# Minibinder variants against a Sphingomonas outer membrane immunogenic protein

The target is the outer membrane immunogenic protein from Sphingomonas, or possibly one domain of it.

Target sequence: MRIFAATALALMASATPALAQDATFQGPRIEAVGGWDNVKSDGVSASGFVYGGAAGYDLQRGNLVVGVDGEITGTTTKKTFDLGTVKGGRDFYAGARIGYVVAPATLLYGKVGYDNSRVIARSGQLRDAENLDGVRVGGGIEHSFGHYYGKVEYRYTNASQDVIRHQVLAGVGYRF

Starting binder sequence: QTLEEEAEELIEEILRLSGLSGPGLLVVAQVLVVVEIFKEDPGDEDIARAILRLIRDIFRANQ

In silico complex, binder last:
Amino acid sequence: MRIFAATALALMASATPALAQDATFQGPRIEAVGGWDNVKSDGVSASGFVYGGAAGYDLQRGNLVVGVDGEITGTTTKKTFDLGTVKGGRDFYAGARIGYVVAPATLLYGKVGYDNSRVIARSGQLRDAENLDGVRVGGGIEHSFGHYYGKVEYRYTNASQDVIRHQVLAGVGYRF
Amino acid sequence: QTLEEEAEELIEEILRLSGLSGPGLLVVAQVLVVVEIFKEDPGDEDIARAILRLIRDIFRANQ
Repeated sequence: MRIFAATALALMASATPALAQDATFQGPRIEAVGGWDNVKSDGVSASGFVYGGAAGYDLQRGNLVVGVDGEITGTTTKKTFDLGTVKGGRDFYAGARIGYVVAPATLLYGKVGYDNSRVIARSGQLRDAENLDGVRVGGGIEHSFGHYYGKVEYRYTNASQDVIRHQVLAGVGYRF
Repeated sequence: QTLEEEAEELIEEILRLSGLSGPGLLVVAQVLVVVEIFKEDPGDEDIARAILRLIRDIFRANQ
């Protein structure tokens, strides 16, 4: 064990960090996202289009990237029943990500954070809305094109009241 | 001032300062998304305005 720890430390020390050279994923960023949304609860499933915007801040040290971000999304997902409709409302996310540069200008990352989503039920003139707290985990691939980037991300949200959400989305963004 | 009016003023500011640049268009898209997300939910309009002001402040800081 000490030999492996010393070898790993020596390799990290001998790999002189060229932080300016590898700062592709450093700093504040903004993005717009869109994709597929699926919501499951109590044996009922509905799909729709998710859309949103996000902002974040990343720190890059060598090939390692860590960061935080906030996101707000809406969705077209709804389900119609005999008595009314249930529709997804706004979705707020805040969390962290960790990633590794796996090829030139290409980041493989995972993320985890807090999710708060709204569900809206309507029946005739009656309207009721409820906010669901949850945990969102996800992962994706981001590719940088100068100051711009694109991403594809899959994520899973486990929310209160046994609501489960799957999303596959693409995004485009700008890094300052 | 309504959410839509605040968003229109912000969009005008973004376009005045950045034109049709890539970052400017992304920020405009984010503003429009916020309005769309909250248009049917006036109980959260204060949150929506706070988000628009945050977008504005981030954009101004990075000019």

All structures and binding effects here are model predictions, so experiments might show something different.

Design 1. With the starting binder as the baseline, the swap is leucine 26 to tyrosine, in helix 2, where the leucine rests on the target's Gly173 and Tyr174. The design comes out far behind in the prediction, and Leu26 stays. No reliable bound arrangement emerges, possibly because the larger, rigid ring does not fit so close to the target's strand.

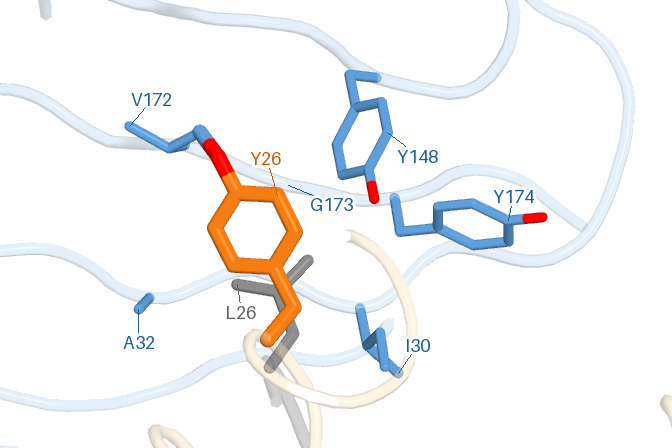
Leucine 26 to tyrosine, with the old side chain in gray, the new one in orange, and target residues including Ile30, Gly173 and Tyr174 in blue. In every panel, a dashed line is a polar contact in that particular model; only those that persist from model to model count as bonds in the text.

Design 2. The swap is glycine 43 to glutamate, at a binder loop position with no consistent target contact. The prediction puts this design ahead, and it becomes the baseline. Glu43 forms a salt bridge with the target's Arg127, while binder Ile51 gains a contact with target Ile72. The benefit probably comes from offering that arginine a negative charge where glycine has no side chain.

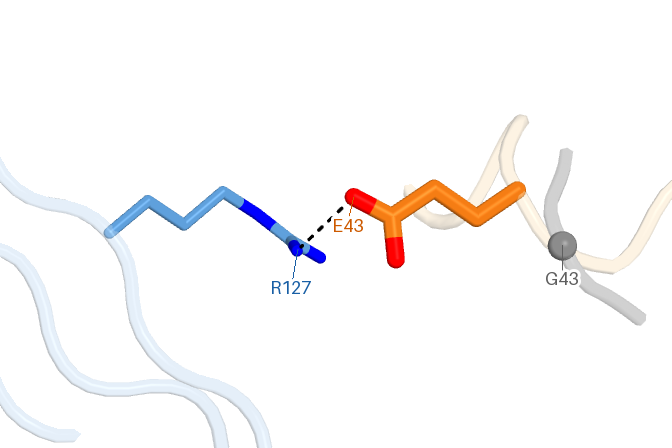
Glycine 43 to glutamate, shown with target Arg127.

Design 3. In helix 2, the swap is phenylalanine 38 to arginine. The baseline's ring lies against the target's Phe92. This design falls far behind in the prediction and is dropped. It cannot be placed on the target with confidence. A likely reason is that arginine gives up aromatic packing and brings a positive charge near the target's Arg90.

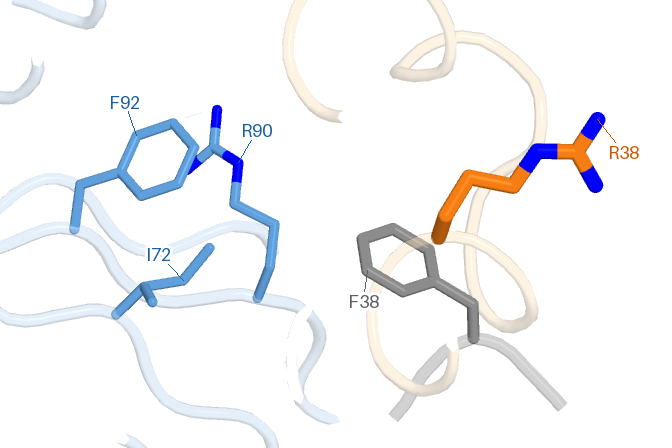
Phenylalanine 38 to arginine, shown with target Ile72, Arg90 and Phe92.

Design 4. The swap is glutamate 40 to isoleucine, in the binder loop, where the glutamate makes a salt bridge with the target's Lys87. In the prediction the design comes out behind, so Glu40 remains. Its position on the target is uncertain, but isoleucine cannot pair with a lysine's charge, which may account for the setback.

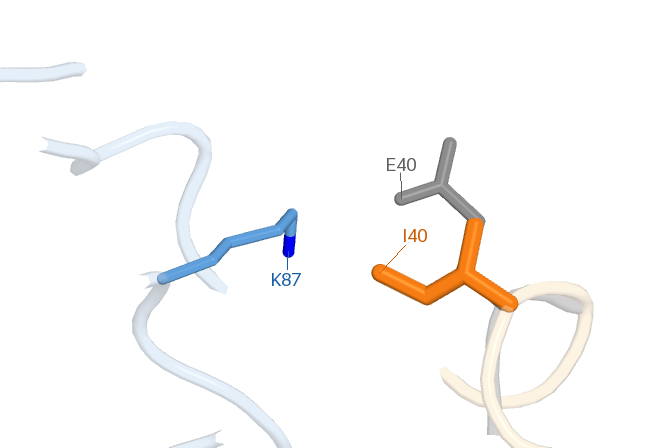
Glutamate 40 to isoleucine, with the variant overlaid on the baseline's pose and target Lys87 drawn.

Design 5. Also in the loop, the swap is aspartate 44 to glutamate. The aspartate forms salt bridges with the target's Arg90 and Arg118. The design comes out far ahead in the prediction, and Glu44 joins Glu43 in the baseline. Glutamate keeps both bridges and also lies against Arg118. Its extra methylene group plausibly lets the same charge reach the two arginines with better geometry.

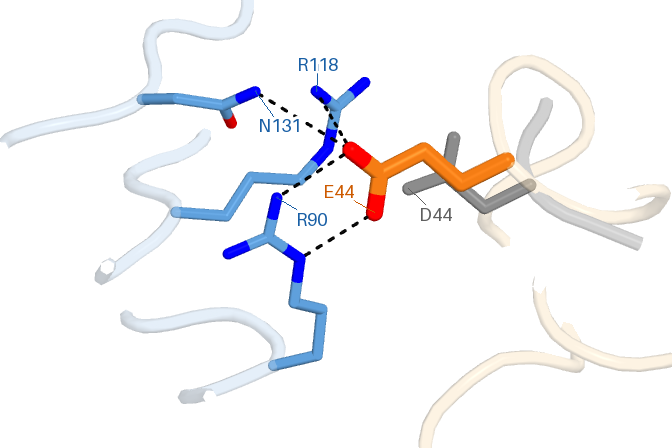
Aspartate 44 to glutamate, shown with target Arg90, Arg118 and Asn131.

Design 6. The swap is valine 27 to phenylalanine, in helix 2, where the valine only grazes the target's Ile30. This design moves ahead in the prediction, and the swap is carried forward. Phe27 presses against target Ile30 and Phe176, and binder Asn62 also picks up a contact with Phe176. The ring seems to cover a hydrophobic patch that valine is too short to fill.

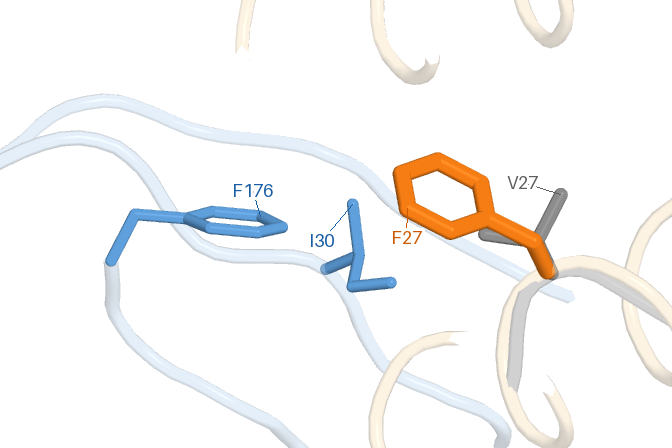
Valine 27 to phenylalanine, shown with target Ile30 and Phe176.

Design 7. Early in helix 2, the swap is glycine 22 to tyrosine. The glycine's backbone makes a hydrogen bond to the target's Tyr148. The prediction leaves the design about level with the baseline, which keeps Gly22. The new ring sits against target Tyr148 and Tyr174, but the hydrogen bond is no longer seen, so one interaction may simply replace another.

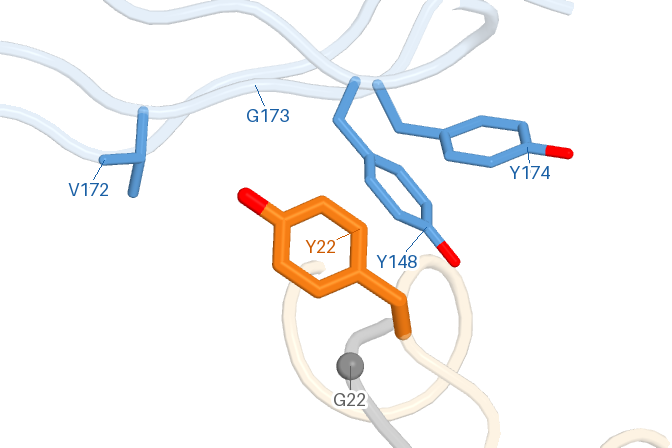
Glycine 22 to tyrosine, shown with target Tyr148, Val172, Gly173 and Tyr174.

Design 8. The swap is isoleucine 58 to methionine, in helix 3, where the isoleucine makes only glancing contact with the target's Ile30 and Ala55. Little changes in the prediction, and Ile58 is retained. Methionine settles against Ala55, but packing a flexible chain onto so small a residue probably adds little.

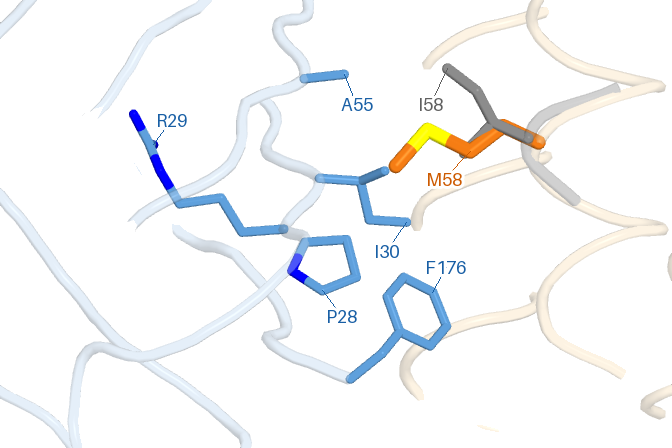
Isoleucine 58 to methionine, shown with target residues including Ile30, Ala55 and Phe176.

Design 9. The swap is isoleucine 37 to asparagine, in helix 2. The isoleucine nestles among the target's Tyr51, Ile72, Thr73, Gly74 and Arg90. The design roughly ties with the baseline in the prediction and is not adopted. Asn37 makes a hydrogen bond to Tyr51 and still touches Arg90. Binder Leu26 gains contacts with target Glu31 and Ala32, as does binder Gln30 with target Gly53. Meanwhile, binder Val33 leaves target Tyr51 and binder Glu43 loses its bridge to target Arg127. These gains and losses appear to cancel.

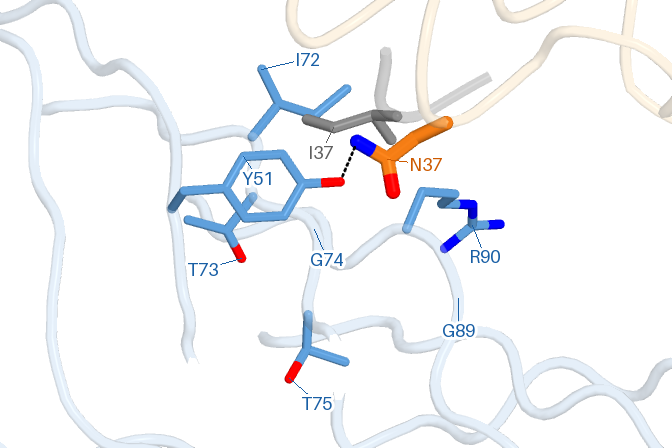
Isoleucine 37 to asparagine, shown with target residues including Tyr51, Ile72 and Arg90.

Design 10. The swap is glutamate 44 to tryptophan. In the baseline, this loop glutamate bridges the target's Arg90 and Arg118, lies against the latter, and makes a hydrogen bond to target Asn131. The prediction places the design far behind, and Glu44 stays. No dependable complex is obtained, probably because a bulky, neutral ring cannot stand in for the charge between two arginines.

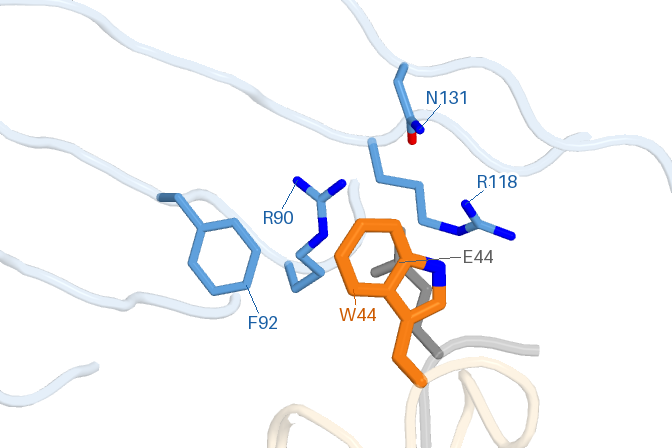
Glutamate 44 to tryptophan, shown with target Arg90, Phe92, Arg118 and Asn131.

Design 11. The swap is isoleucine 37 to valine, at the helix 2 position that meets the target's Tyr51, Ile72, Thr73, Gly74 and Arg90. The design comes out about even in the prediction, leaving the baseline unchanged. Valine keeps all those partners except Thr73. Binder Leu26 gains target Glu31, while binder Val33 and Glu43 lose their respective contacts with target Tyr51 and Arg127. The shorter branched side chain apparently preserves enough of the packing.

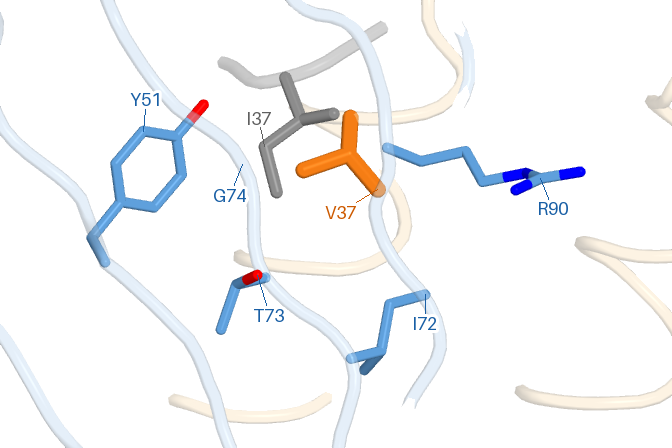
Isoleucine 37 to valine, shown with target Tyr51, Ile72, Thr73, Gly74 and Arg90.

Design 12. The swap is glutamate 44 to isoleucine, replacing the loop residue that engages the target's Arg90, Arg118 and Asn131. This design lands far behind in the prediction and is set aside. Ile44 still touches both arginines, but without salt bridges or the hydrogen bond. Binder Asp41 gains a contact with target Ile120, and binder Phe38 loses one with target Arg90. Together with the tryptophan result, this suggests that packing cannot replace a negative charge here.

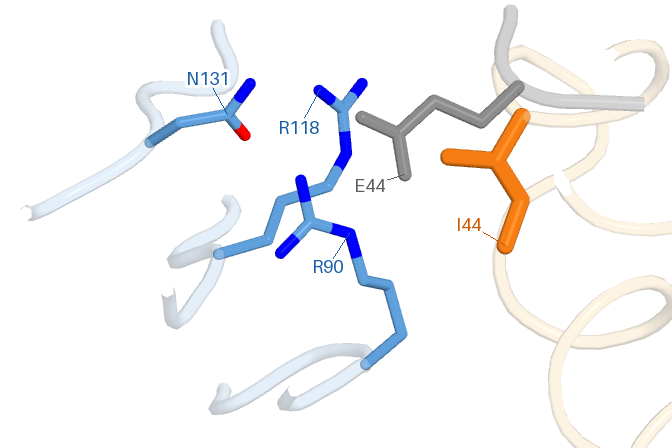
Glutamate 44 to isoleucine, shown with target Arg90, Arg118 and Asn131.

Design 13. In helix 2, the swap is glutamine 30 to arginine. The glutamine makes hydrogen bonds to the backbone of the target's Glu31 and Ala54. In the prediction the design trails far behind, so Gln30 is kept. Arginine leans on target Ile30 and makes neither bond. An amide can both donate and accept hydrogen bonds, whereas arginine's longer side chain only donates, which likely suits this stretch of backbone poorly.

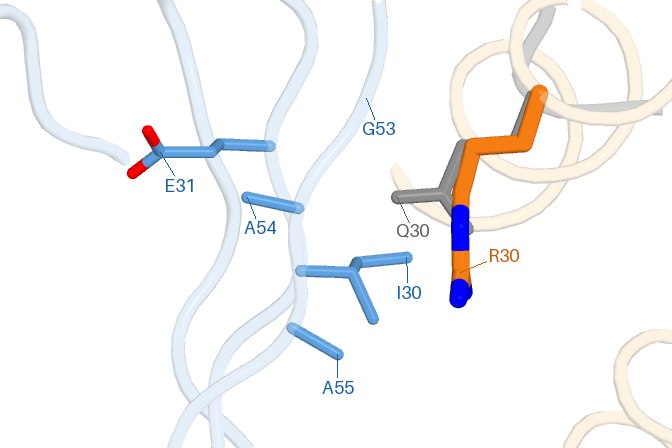
Glutamine 30 to arginine, shown with target residues including Ile30, Glu31 and Ala54.

Design 14. The swap is aspartate 41 to leucine, in the binder loop. The aspartate touches the target's Arg118 and forms salt bridges with it and with target Arg127. The predicted result is about on par with the baseline, which retains Asp41. Leucine rests against target Arg90, Arg118 and Ile120. Binder Glu40 gains a salt bridge to target Arg122 and a backbone hydrogen bond to target Arg127, and binder Glu43 settles against Arg118, while binder Glu44 loses its bond to target Asn131. The new contacts may offset the lost charge pairs.

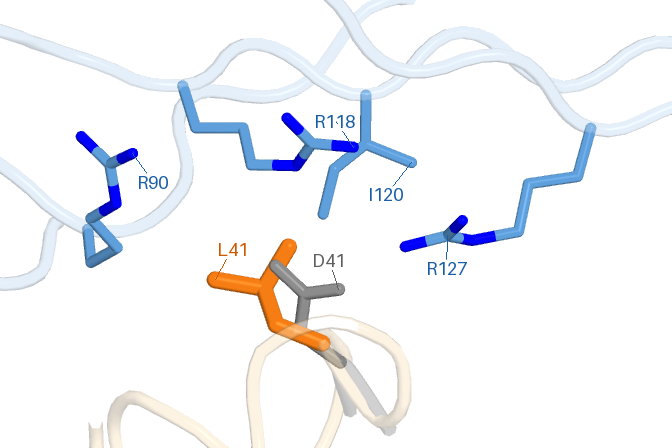
Aspartate 41 to leucine, shown with target Arg90, Arg118, Ile120 and Arg127.

Design 15. The swap is leucine 32 to glutamate, at a helix 2 position with no lasting target contact. The design is neither clearly ahead nor behind in the prediction, and Leu32 stays. Glutamate finds no regular partner on the target either, which probably explains why so different a side chain matters so little.

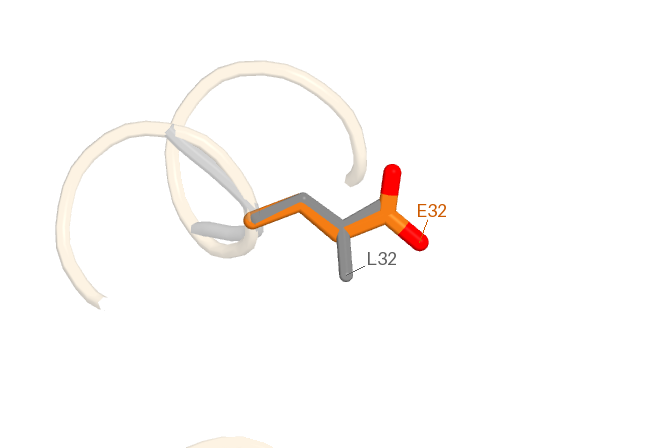
Leucine 32 to glutamate, with no target residue near enough to draw.

Design 16. The swap is glutamine 30 to alanine, at the helix 2 position bonded to the backbone of the target's Glu31 and Ala54. The design comes out far behind in the prediction, and the baseline stands. Alanine makes no consistent contact with the target. Since a small and a large replacement both fare badly, the missing hydrogen bonds are a likelier shared cause than crowding.

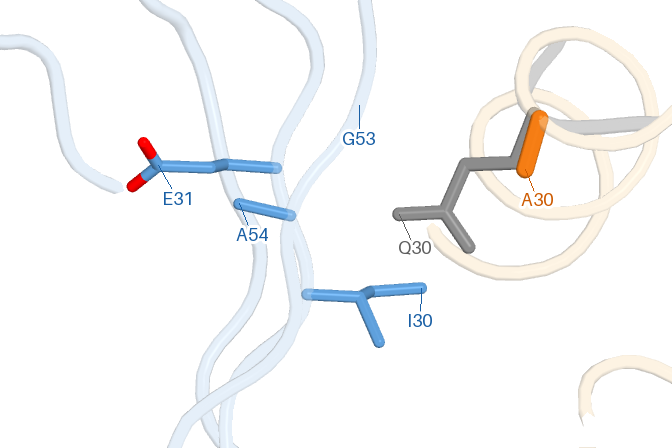
Glutamine 30 to alanine, shown with target Ile30, Glu31, Gly53 and Ala54.

Design 17. The swap is isoleucine 37 to glutamate, where helix 2 contacts the target's Tyr51, Ile72, Thr73, Gly74 and Arg90. The prediction puts this design far behind, and Ile37 remains. No trustworthy bound arrangement is found, so contacts cannot explain the result. Because valine and polar asparagine are tolerated, the cost may lie in partly burying a longer, charged side chain, even with Arg90 nearby.

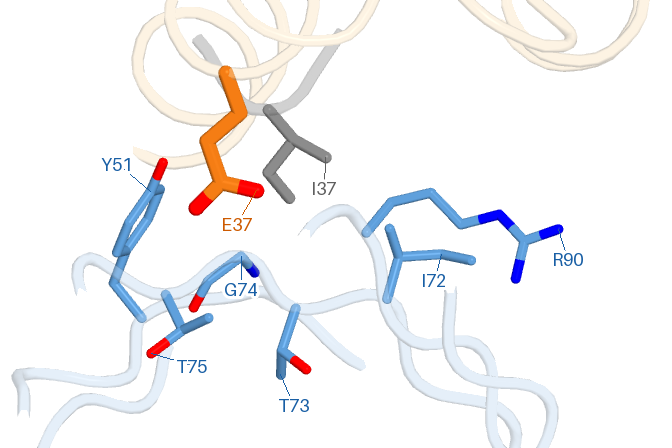
Isoleucine 37 to glutamate, with the variant overlaid on the baseline's pose beside target residues including Tyr51, Ile72 and Arg90.

The best overall is design 6, which combines glycine 43 to glutamate, aspartate 44 to glutamate and valine 27 to phenylalanine. It comes out far ahead of the starting binder in the prediction, and its interface is modelled with confidence.

Final binder sequence: QTLEEEAEELIEEILRLSGLSGPGLLFVAQVLVVVEIFKEDPEEEDIARAILRLIRDIFRANQ

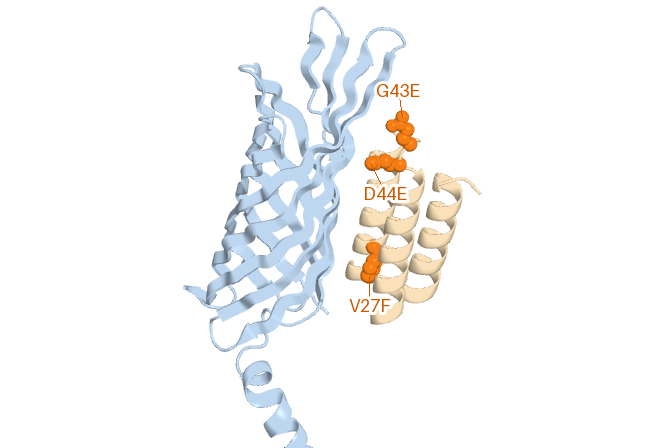
The whole final complex, with the target in pale blue, the binder in pale orange and the side chains that differ from the start as orange spheres.

The predictions favor a binder that lays a mostly hydrophobic helix 2 across the target's strands, with glutamine at position 30 bonding to the backbone of target Glu31 and Ala54. Along that helix they favor leucine at 26 against target Gly173 and Tyr174, phenylalanine at 27 over target Ile30 and Phe176, and phenylalanine at 38 beside target Ile72 and Arg90. Binder position 37 accepts a compact, uncharged side chain, with isoleucine, valine and asparagine faring similarly.

In the following loop, the predictions favor acidic residues facing the target's basic patch. Glutamate at 44, paired with target Arg90 and Arg118, matters most and does far better than the shorter aspartate. Glutamates at 43 and 40 also help, probably through target Arg127 and Lys87, while position 41 takes aspartate or leucine. The swaps tried at binder positions 22, 32 and 58 make little difference, even where they add packing. For predicted binding, the choices to avoid are tyrosine at 26, loss of the amide at 30, glutamate at 37, arginine at 38, and hydrophobic replacements for the glutamates at 40 and especially 44.